# Designing a minibinder against a class I SAM-dependent methyltransferase

The target is a class I SAM-dependent methyltransferase from Actinomycetes.

Target sequence: MLSIFAELASGGRIADVGCGPGQITQYLHQLGLDVFGIDLSPGMIEQARANFPELDLEVGSMAEIDRPDASLSGVIAWLSTIHLRDDQLPAVLVGFRRVLTDGAPVLMAFQVGDGPKHVDQQWGSQVDLTVHRRRPEAVAAMLQGAGFHVVMSTVFEPVGRPGAQVACLIGLST

Starting binder: MDRSDLLTALDYFDNTQRFIKQGDRRKAMQEIEKIQKLVKKNSGDPKFVEIGEALLAFVFGLLAQ

Computed backbone of the complex, before any changes:
């Protein structure tokens, strides 16, 4: 999935929005792509810089990407929109379209399900997070409404999480 | 890489998944054969072959379920 996105996004600058500790940003960088990571959490960016000192990383919001219109060749949101409410997500996707050149890809990975789930233990820690699980069809419709043509939609079981389903969608800006 | 052929392979891949979900194995195999032809057409491009074989491996995995 990431390799398909990388080929569709080649030749320009790519945003990894909600990059967390930097693994996806690093992978794309190792493929030779011009990628930078954005995360709202200064603590996550601090961790990502410690993990991968060579990466271009910044504190920022995916809801207000500080880049000019039509300046990016790709946007990737890997498990990073799952904390957005359904009333927030459409405007965020419009923001992704704004920063993308025509024909450029967005890749979204998200948890499959029917609505929000509160997670009070994750990674062996007590946390109070809301994860919005979504139907691939609903996210595809949101992408289409934001100015994307969906060219790939898959659902898979992530390694080490039996019974969990993750969707991966690729859309091209129209 | 041939971008038009890549997007066509993704269209066949989407069709394959849809036919598998509908239980239409014959139509799914027809779409798989179209992906295989695109991989053969682009056999001189190692990145296309890698992507195409990954798409095929994924849908063959779905058929085995």
């Amino acid at each position: 999935m990431l390799s398909i996105f990388a080929e569709l996004a080649s030749g320009g600058r790519i945003a990894d929005v909600g990059c967390g500790p930097g693994q996806i940003t690093q992978y794309l960088h190792q493929l030779g792509l011009d990628v930078f990571g954005i995360d709202l959490s200064p603590g996550m960016i601090e961790q990502a810089r410690a993990n991968f000192p060579e990466l271009d990383l910044e504190v920022g919001s995916m809801a207000e990407i500080d880049r000019p219109d039509a300046s990016l060749s790709g946007v990737i949101a890997w498990l990073s929109t799952i904390h957005l409410r359904d009333d927030q997500l459409p405007a965020v996707l419009v923001g992704f379209r704004r920063v993308l050149t025509d024909g450029a890809p967005v890749l979204m990975a998200f948890q499959v399900g029917d609505g929000p789930k509160h997670v009070d233990q994750q990674w062996g820690s007590q946390v109070d997070l809301t994860v919005h699980r979504r139907r691939p069809e609903a996210v595809a419709a949101m992408l289409q409404g934001a100015g994307f043509h969906v060219v790939m939609s898959t659902v898979f079981e992530p390694v080490g999480r039996p019974g969990a389903q993750v969707a991966c969608l690729i859309g091209l800006s129209t | 890489m041939d971008r038009s052929d890549l997007l066509t392979a993704l269209d066949y891949f989407d069709n394959t998944q849809r036919f598998i979900k509908q239980g239409d194995r014959r139509k799914a195999m027809q779409e798989i054969e179209k992906i295989q032809k695109l991989v053969k057409k682009n056999s001189g491009d190692p990145k296309f072959v890698e992507i195409g074989e990954a798409l095929l491996a994924f849908v063959f995995g779905l058929l085995a379920q």

All structures and binding outcomes here are computed predictions, and none has been measured.

## Step 1: L7M

The L7M variant is predicted to bind less strongly than the starting design. L7, in the binder's first helix, rests against target L172, whereas the methionine variant cannot be placed reliably on the target. Both side chains are hydrophobic, so leucine's branched shape may be what matters. L7 stays.

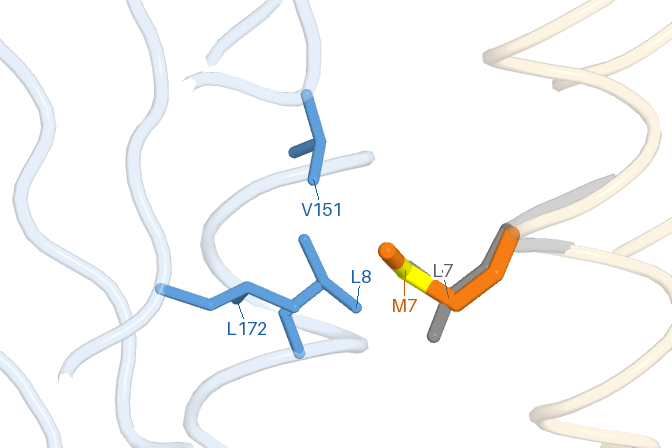
L7M laid onto the earlier pose, with the old side chain gray, the new one orange, and target L8, V151 and L172 blue. In every panel, a dashed line is a polar contact in that particular model; the description keeps to bonds found in a majority of the models.

## Step 2: K40A

Note that K40A improves predicted affinity for the target. Neither lysine nor alanine makes a lasting target contact from this site in helix 2, so the contacts do not explain the gain. Alanine favors helices and may steady the binder's fold. This variant becomes the running best.

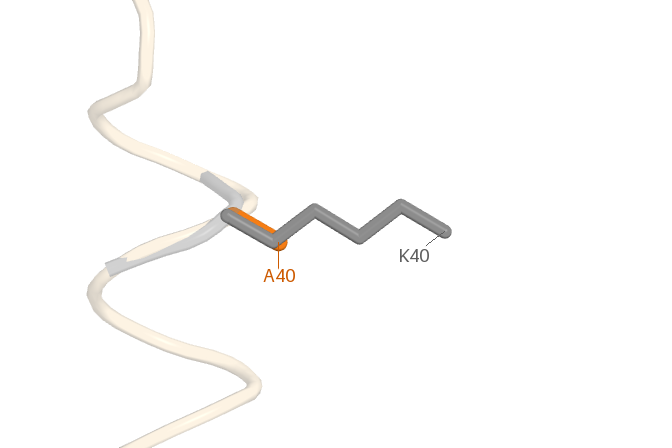
K40A, with no target residue near enough to draw.

## Step 3: N42H

If we introduce N42H, we expect binding to hold about steady. This helix 2 position has no persistent contact with the target before or after the replacement, which fits the neutral result. The running best keeps N42.

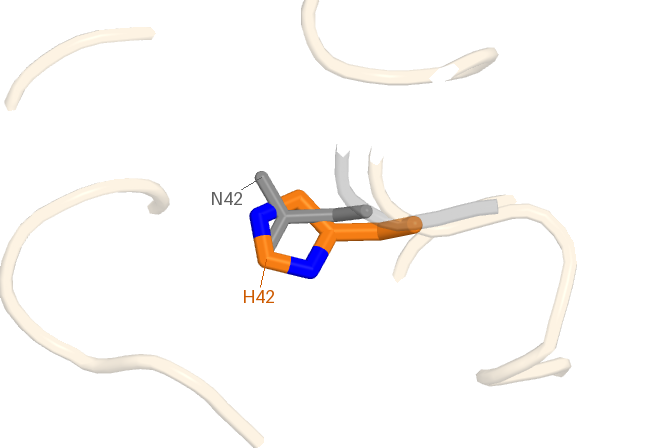
N42H, with no target residue close enough to appear.

## Step 4: F13Y

The F13Y variant is predicted to bind far less strongly. F13 in helix 1 lies against target M152 and T154, but with tyrosine no dependable binding pose emerges. The only addition is a hydroxyl group, which may crowd the site or be buried without a hydrogen-bond partner. F13 is retained.

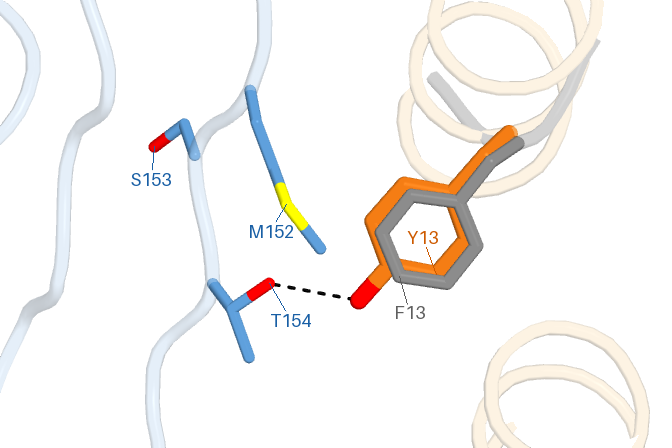
F13Y beside target M152, S153 and T154.

## Step 5: L10F/K47E

The pair L10F/K47E greatly weakens computed affinity. In the running best, L10 in helix 1 contacts target I4, while K47 in helix 3 only grazes target E7. The variant's position on the target is uncertain. Phenylalanine may be too bulky, and glutamate may repel target E7, but the two effects cannot be separated. Neither replacement is kept.

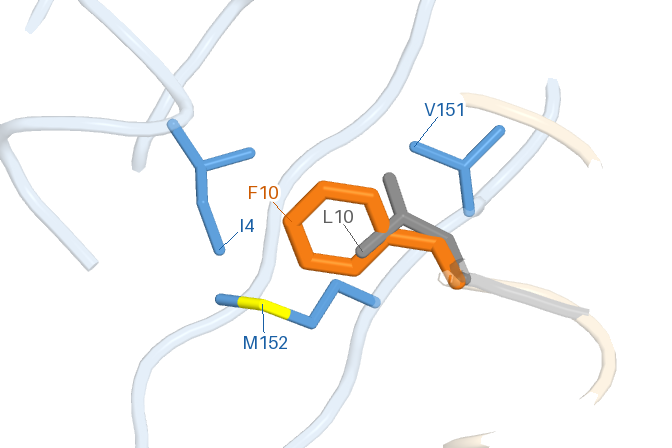
L10F laid onto the earlier pose, near target I4, V151 and M152.

## Step 6: M1H

With M1H, we expect much looser binding. The binder's M1, in the loop at its N-terminus, leans on target E7, and the histidine variant has no well-defined pose. A flexible methionine may follow the carbon portion of the glutamate side chain better than a rigid, polar ring can. Methionine stays.

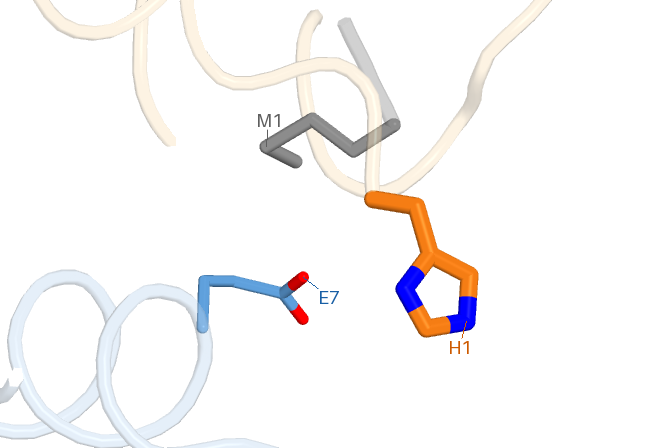
M1H laid onto the earlier pose, next to target E7.

## Step 7: I51A/F58E

The I51A/F58E variant is modelled as binding far less strongly. Both positions lie in helix 3, where I51 covers target S3, I4 and E7, and F58 meets target T154. After the replacements, the complex is no longer predicted with confidence. Alanine removes hydrophobic bulk and glutamate puts a charge in place of a ring, so either or both could be responsible. The pair is discarded.

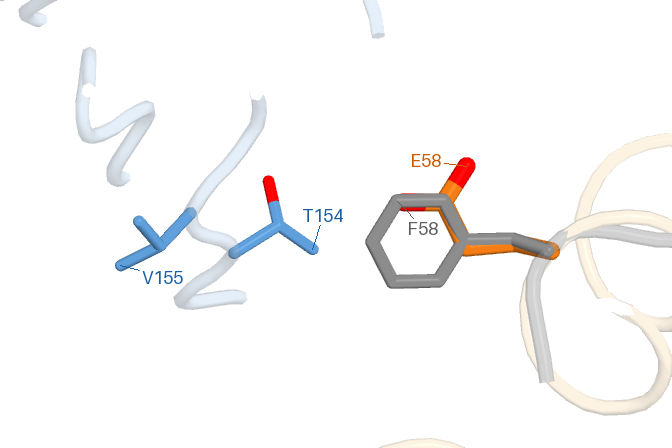
F58E laid onto the earlier pose, near target T154 and V155.

## Step 8: L6F

Note that L6F sharply weakens predicted affinity. L6 in helix 1 nestles against target E7 and L8, whereas the phenylalanine variant finds no convincing placement. The ring preserves hydrophobic character, which suggests that the difficulty is its size or shape. L6 remains.

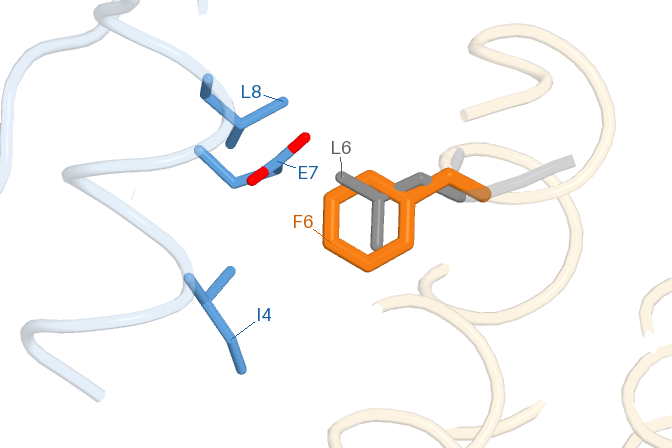
L6F beside target I4, E7 and L8.

## Step 9: L7N/L10V

If we introduce L7N/L10V, the prediction is much looser binding. The binder's L7 and L10 touch target L172 and I4, respectively, and without them the pose becomes unreliable. Asparagine brings a polar amide to a nonpolar contact, while valine is shorter than leucine and less suited to a helix. Either could contribute, and neither is carried forward.

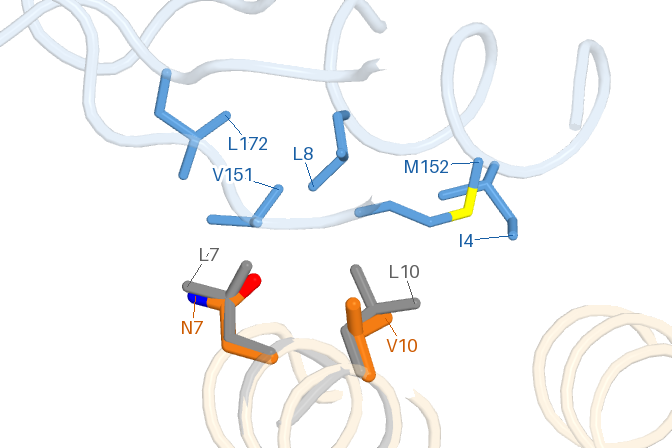
L7N/L10V laid onto the earlier pose, among target I4, L8, V151, M152 and L172.

## Step 10: R3H

The R3H variant is expected to bind far less strongly. R3 in helix 1 forms hydrogen bonds to the backbone of target L8 and G103, while the variant yields no trustworthy complex. Histidine probably lacks the reach and the multiple donors that let arginine bridge these two parts of the target. R3 stays.

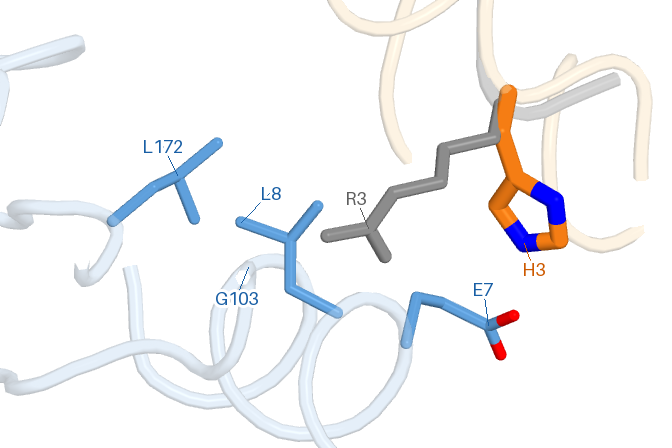
R3H laid onto the earlier pose, near target E7, L8, G103 and L172.

## Step 11: F58Y

The replacement F58Y leaves predicted affinity about as it is. Tyrosine preserves the packing against target T154 and adds a hydrogen bond to the backbone of target V155. That bond may only repay the cost of taking the hydroxyl out of water. The running best keeps F58.

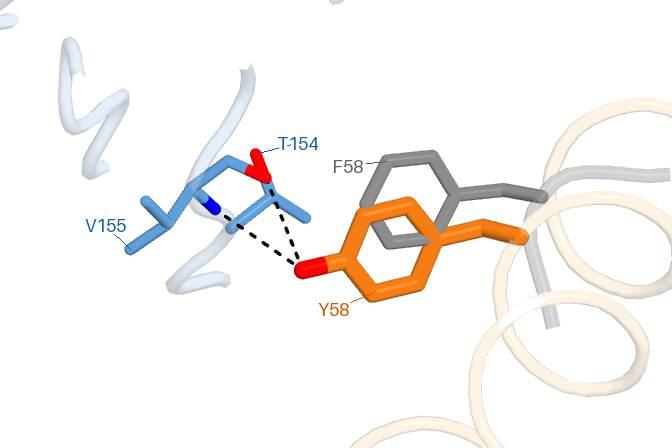
F58Y beside target T154 and V155.

## Step 12: D14N

If we introduce D14N, we expect tighter binding. D14 in helix 1 has no stable target contact, but N14 forms a hydrogen bond to the backbone of target V151. The binder's L7 also gains contact with that valine.

The likely reason is that asparagine, though similar in size to aspartate, can donate a hydrogen bond to a backbone carbonyl on the target's strand, which a charged carboxylate cannot do. D14N joins K40A in the running best.

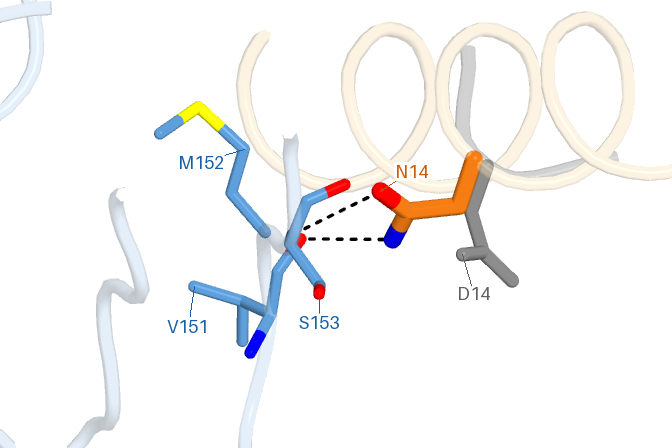
D14N alongside target V151, M152 and S153.

## Step 13: F58L

The F58L variant is predicted to bind far less strongly. In the running best, F58 now lies against target T154 and F156, whereas leucine merely brushes T154. Helix 1 suffers too: L7 loses contact with target V151, L10 loses target M152, and Q17 loses its hydrogen bond to target T154. Since tyrosine is tolerated here, an aromatic ring may help seat the whole binder along the strand. F58 is retained.

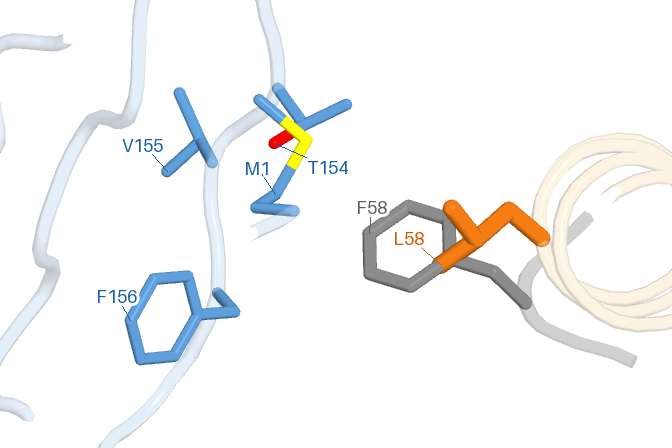
F58L near target M1, T154, V155 and F156.

## Step 14: R3A/L10I

Note that R3A/L10I greatly weakens modelled affinity. Beforehand, R3 bonds to the backbone of target L8 and G103, and L10 sits against target I4 and M152. Afterward, no reliable pose is found. Alanine cannot make arginine's side-chain hydrogen bonds, and isoleucine branches differently from leucine, but each one's share of the loss is unknown. Both are dropped.

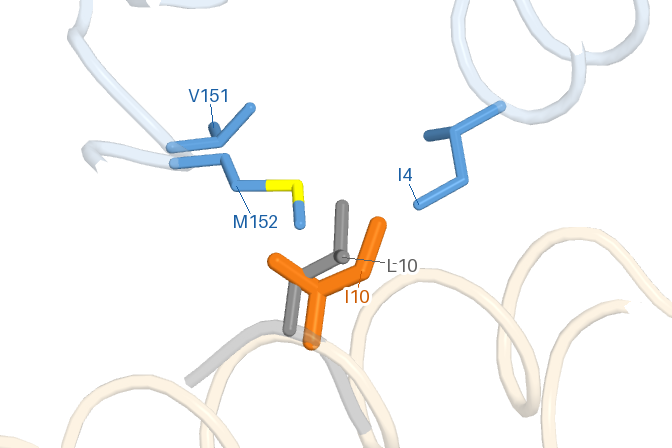
L10I beside target I4, V151 and M152.

## Step 15: L7V/F13D

With L7V/F13D, the prediction is much looser binding. L7 contacts target V151 and L172, and F13 contacts target M152 and T154, but the variant's placement is unresolved. Valine may fall short of its partners, while aspartate trades a broad nonpolar surface for a charge. The pair does not isolate either effect, and the running best is unchanged.

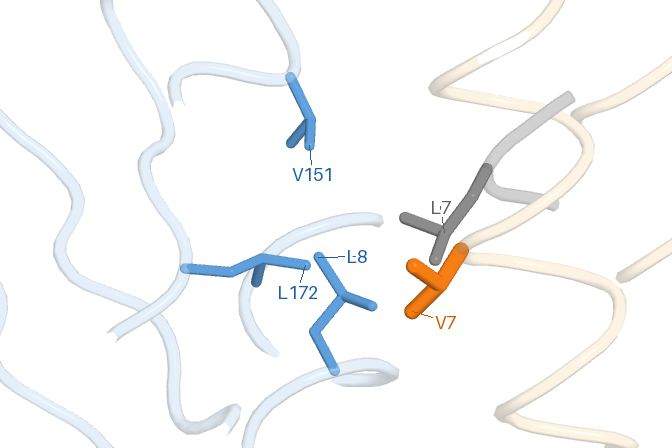
L7V near target L8, V151 and L172.

## Step 16: L6P

The L6P variant is expected to bind far less strongly. L6 rests on target L8, and with proline there is no credible pose. Proline lacks the backbone NH used in helical hydrogen bonding, so it may distort helix 1 as well as give up leucine's packing. L6 stays.

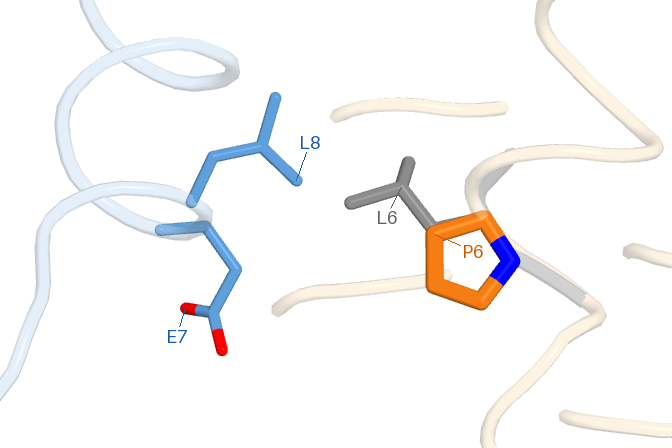
L6P laid onto the earlier pose, beside target E7 and L8.

## Step 17: A54S/F60R

The pair A54S/F60R improves predicted affinity. Neither helix 3 position makes a sustained target contact before or after, so the contacts leave the gain unexplained. An indirect effect on the binder's fold is possible, but neither replacement can be credited alone. Both enter the running best.

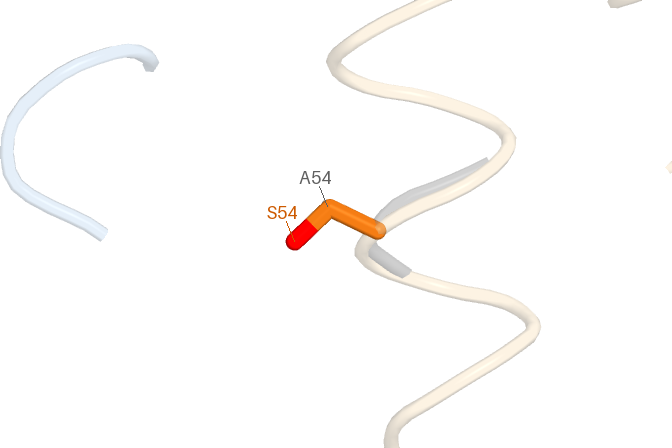
A54S, with no target residue near enough to show.

## Step 18: N14D

If we introduce N14D, we expect looser binding. N14 now forms hydrogen bonds to the backbone of target V151 and S153, whereas aspartate makes only glancing contact with target V151, M152 and S153. This reversal of step 12 supports the inference that the strand favors a hydrogen-bond donor here. N14 is kept.

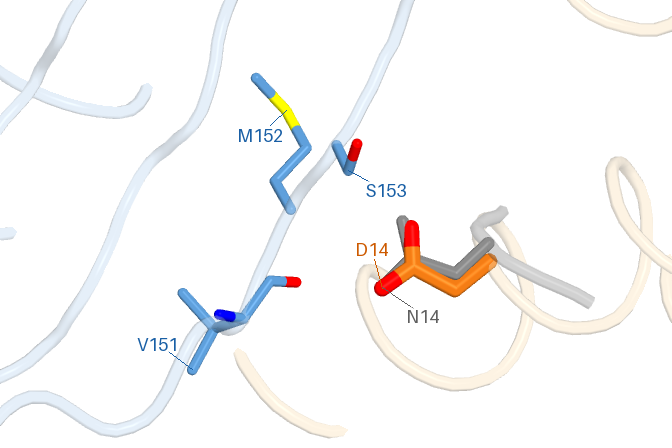
N14D alongside target V151, M152 and S153.

## The resulting design

The best design overall carries D14N/K40A/A54S/F60R. It is predicted to bind far more strongly than the starting design, and its interface is modelled with confidence.

Final binder: MDRSDLLTALDYFNNTQRFIKQGDRRKAMQEIEKIQKLVAKNSGDPKFVEIGESLLAFVRGLLAQ

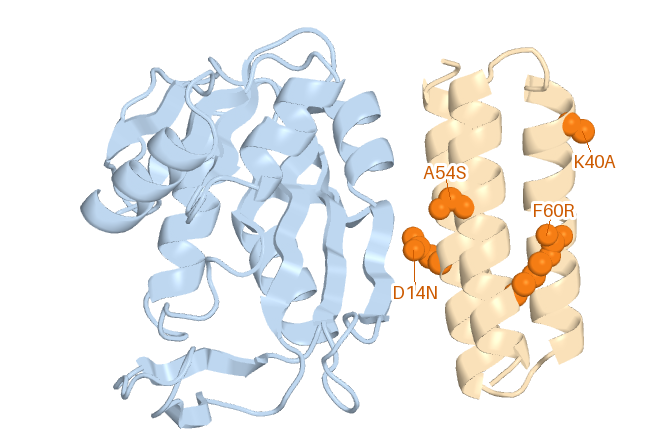
The final complex, with the target pale blue, the binder pale orange, and side chains that differ from the start as orange spheres.

## What this target wants from a binder

The predictions favor a closely fitted hydrophobic face on helix 1: L6 against target L8, L7 against target V151 and L172, L10 against target I4 and M152, and F13 against target M152 and T154. Shape appears to matter, since even L6F, L7M and F13Y lower predicted affinity. The case for leucine at position 10 is less direct, because it is only ever replaced as part of a pair.

Around this face, the predictions favor side chains that donate hydrogen bonds to the target's backbone. R3 reaches target L8 and G103, and N14 reaches target V151 and S153. Q17, which is never varied, bonds to target S153 and T154. At the N-terminus, methionine is preferred to histidine against target E7.

On helix 3, hydrophobic I51 covers target S3 and I4, and positively charged K47 forms a salt bridge with target E7, though neither is tested alone. Position 58 favors phenylalanine or tyrosine in the designs where it is varied, although it is not among the final model's steady contacts.

The predictions argue against shortening R3, putting proline or a bulky ring at position 6, adding polarity at 13, placing a negative charge at 14, or removing the ring at 58. Positions without direct target contact appear more forgiving, and replacements there can also improve predicted binding.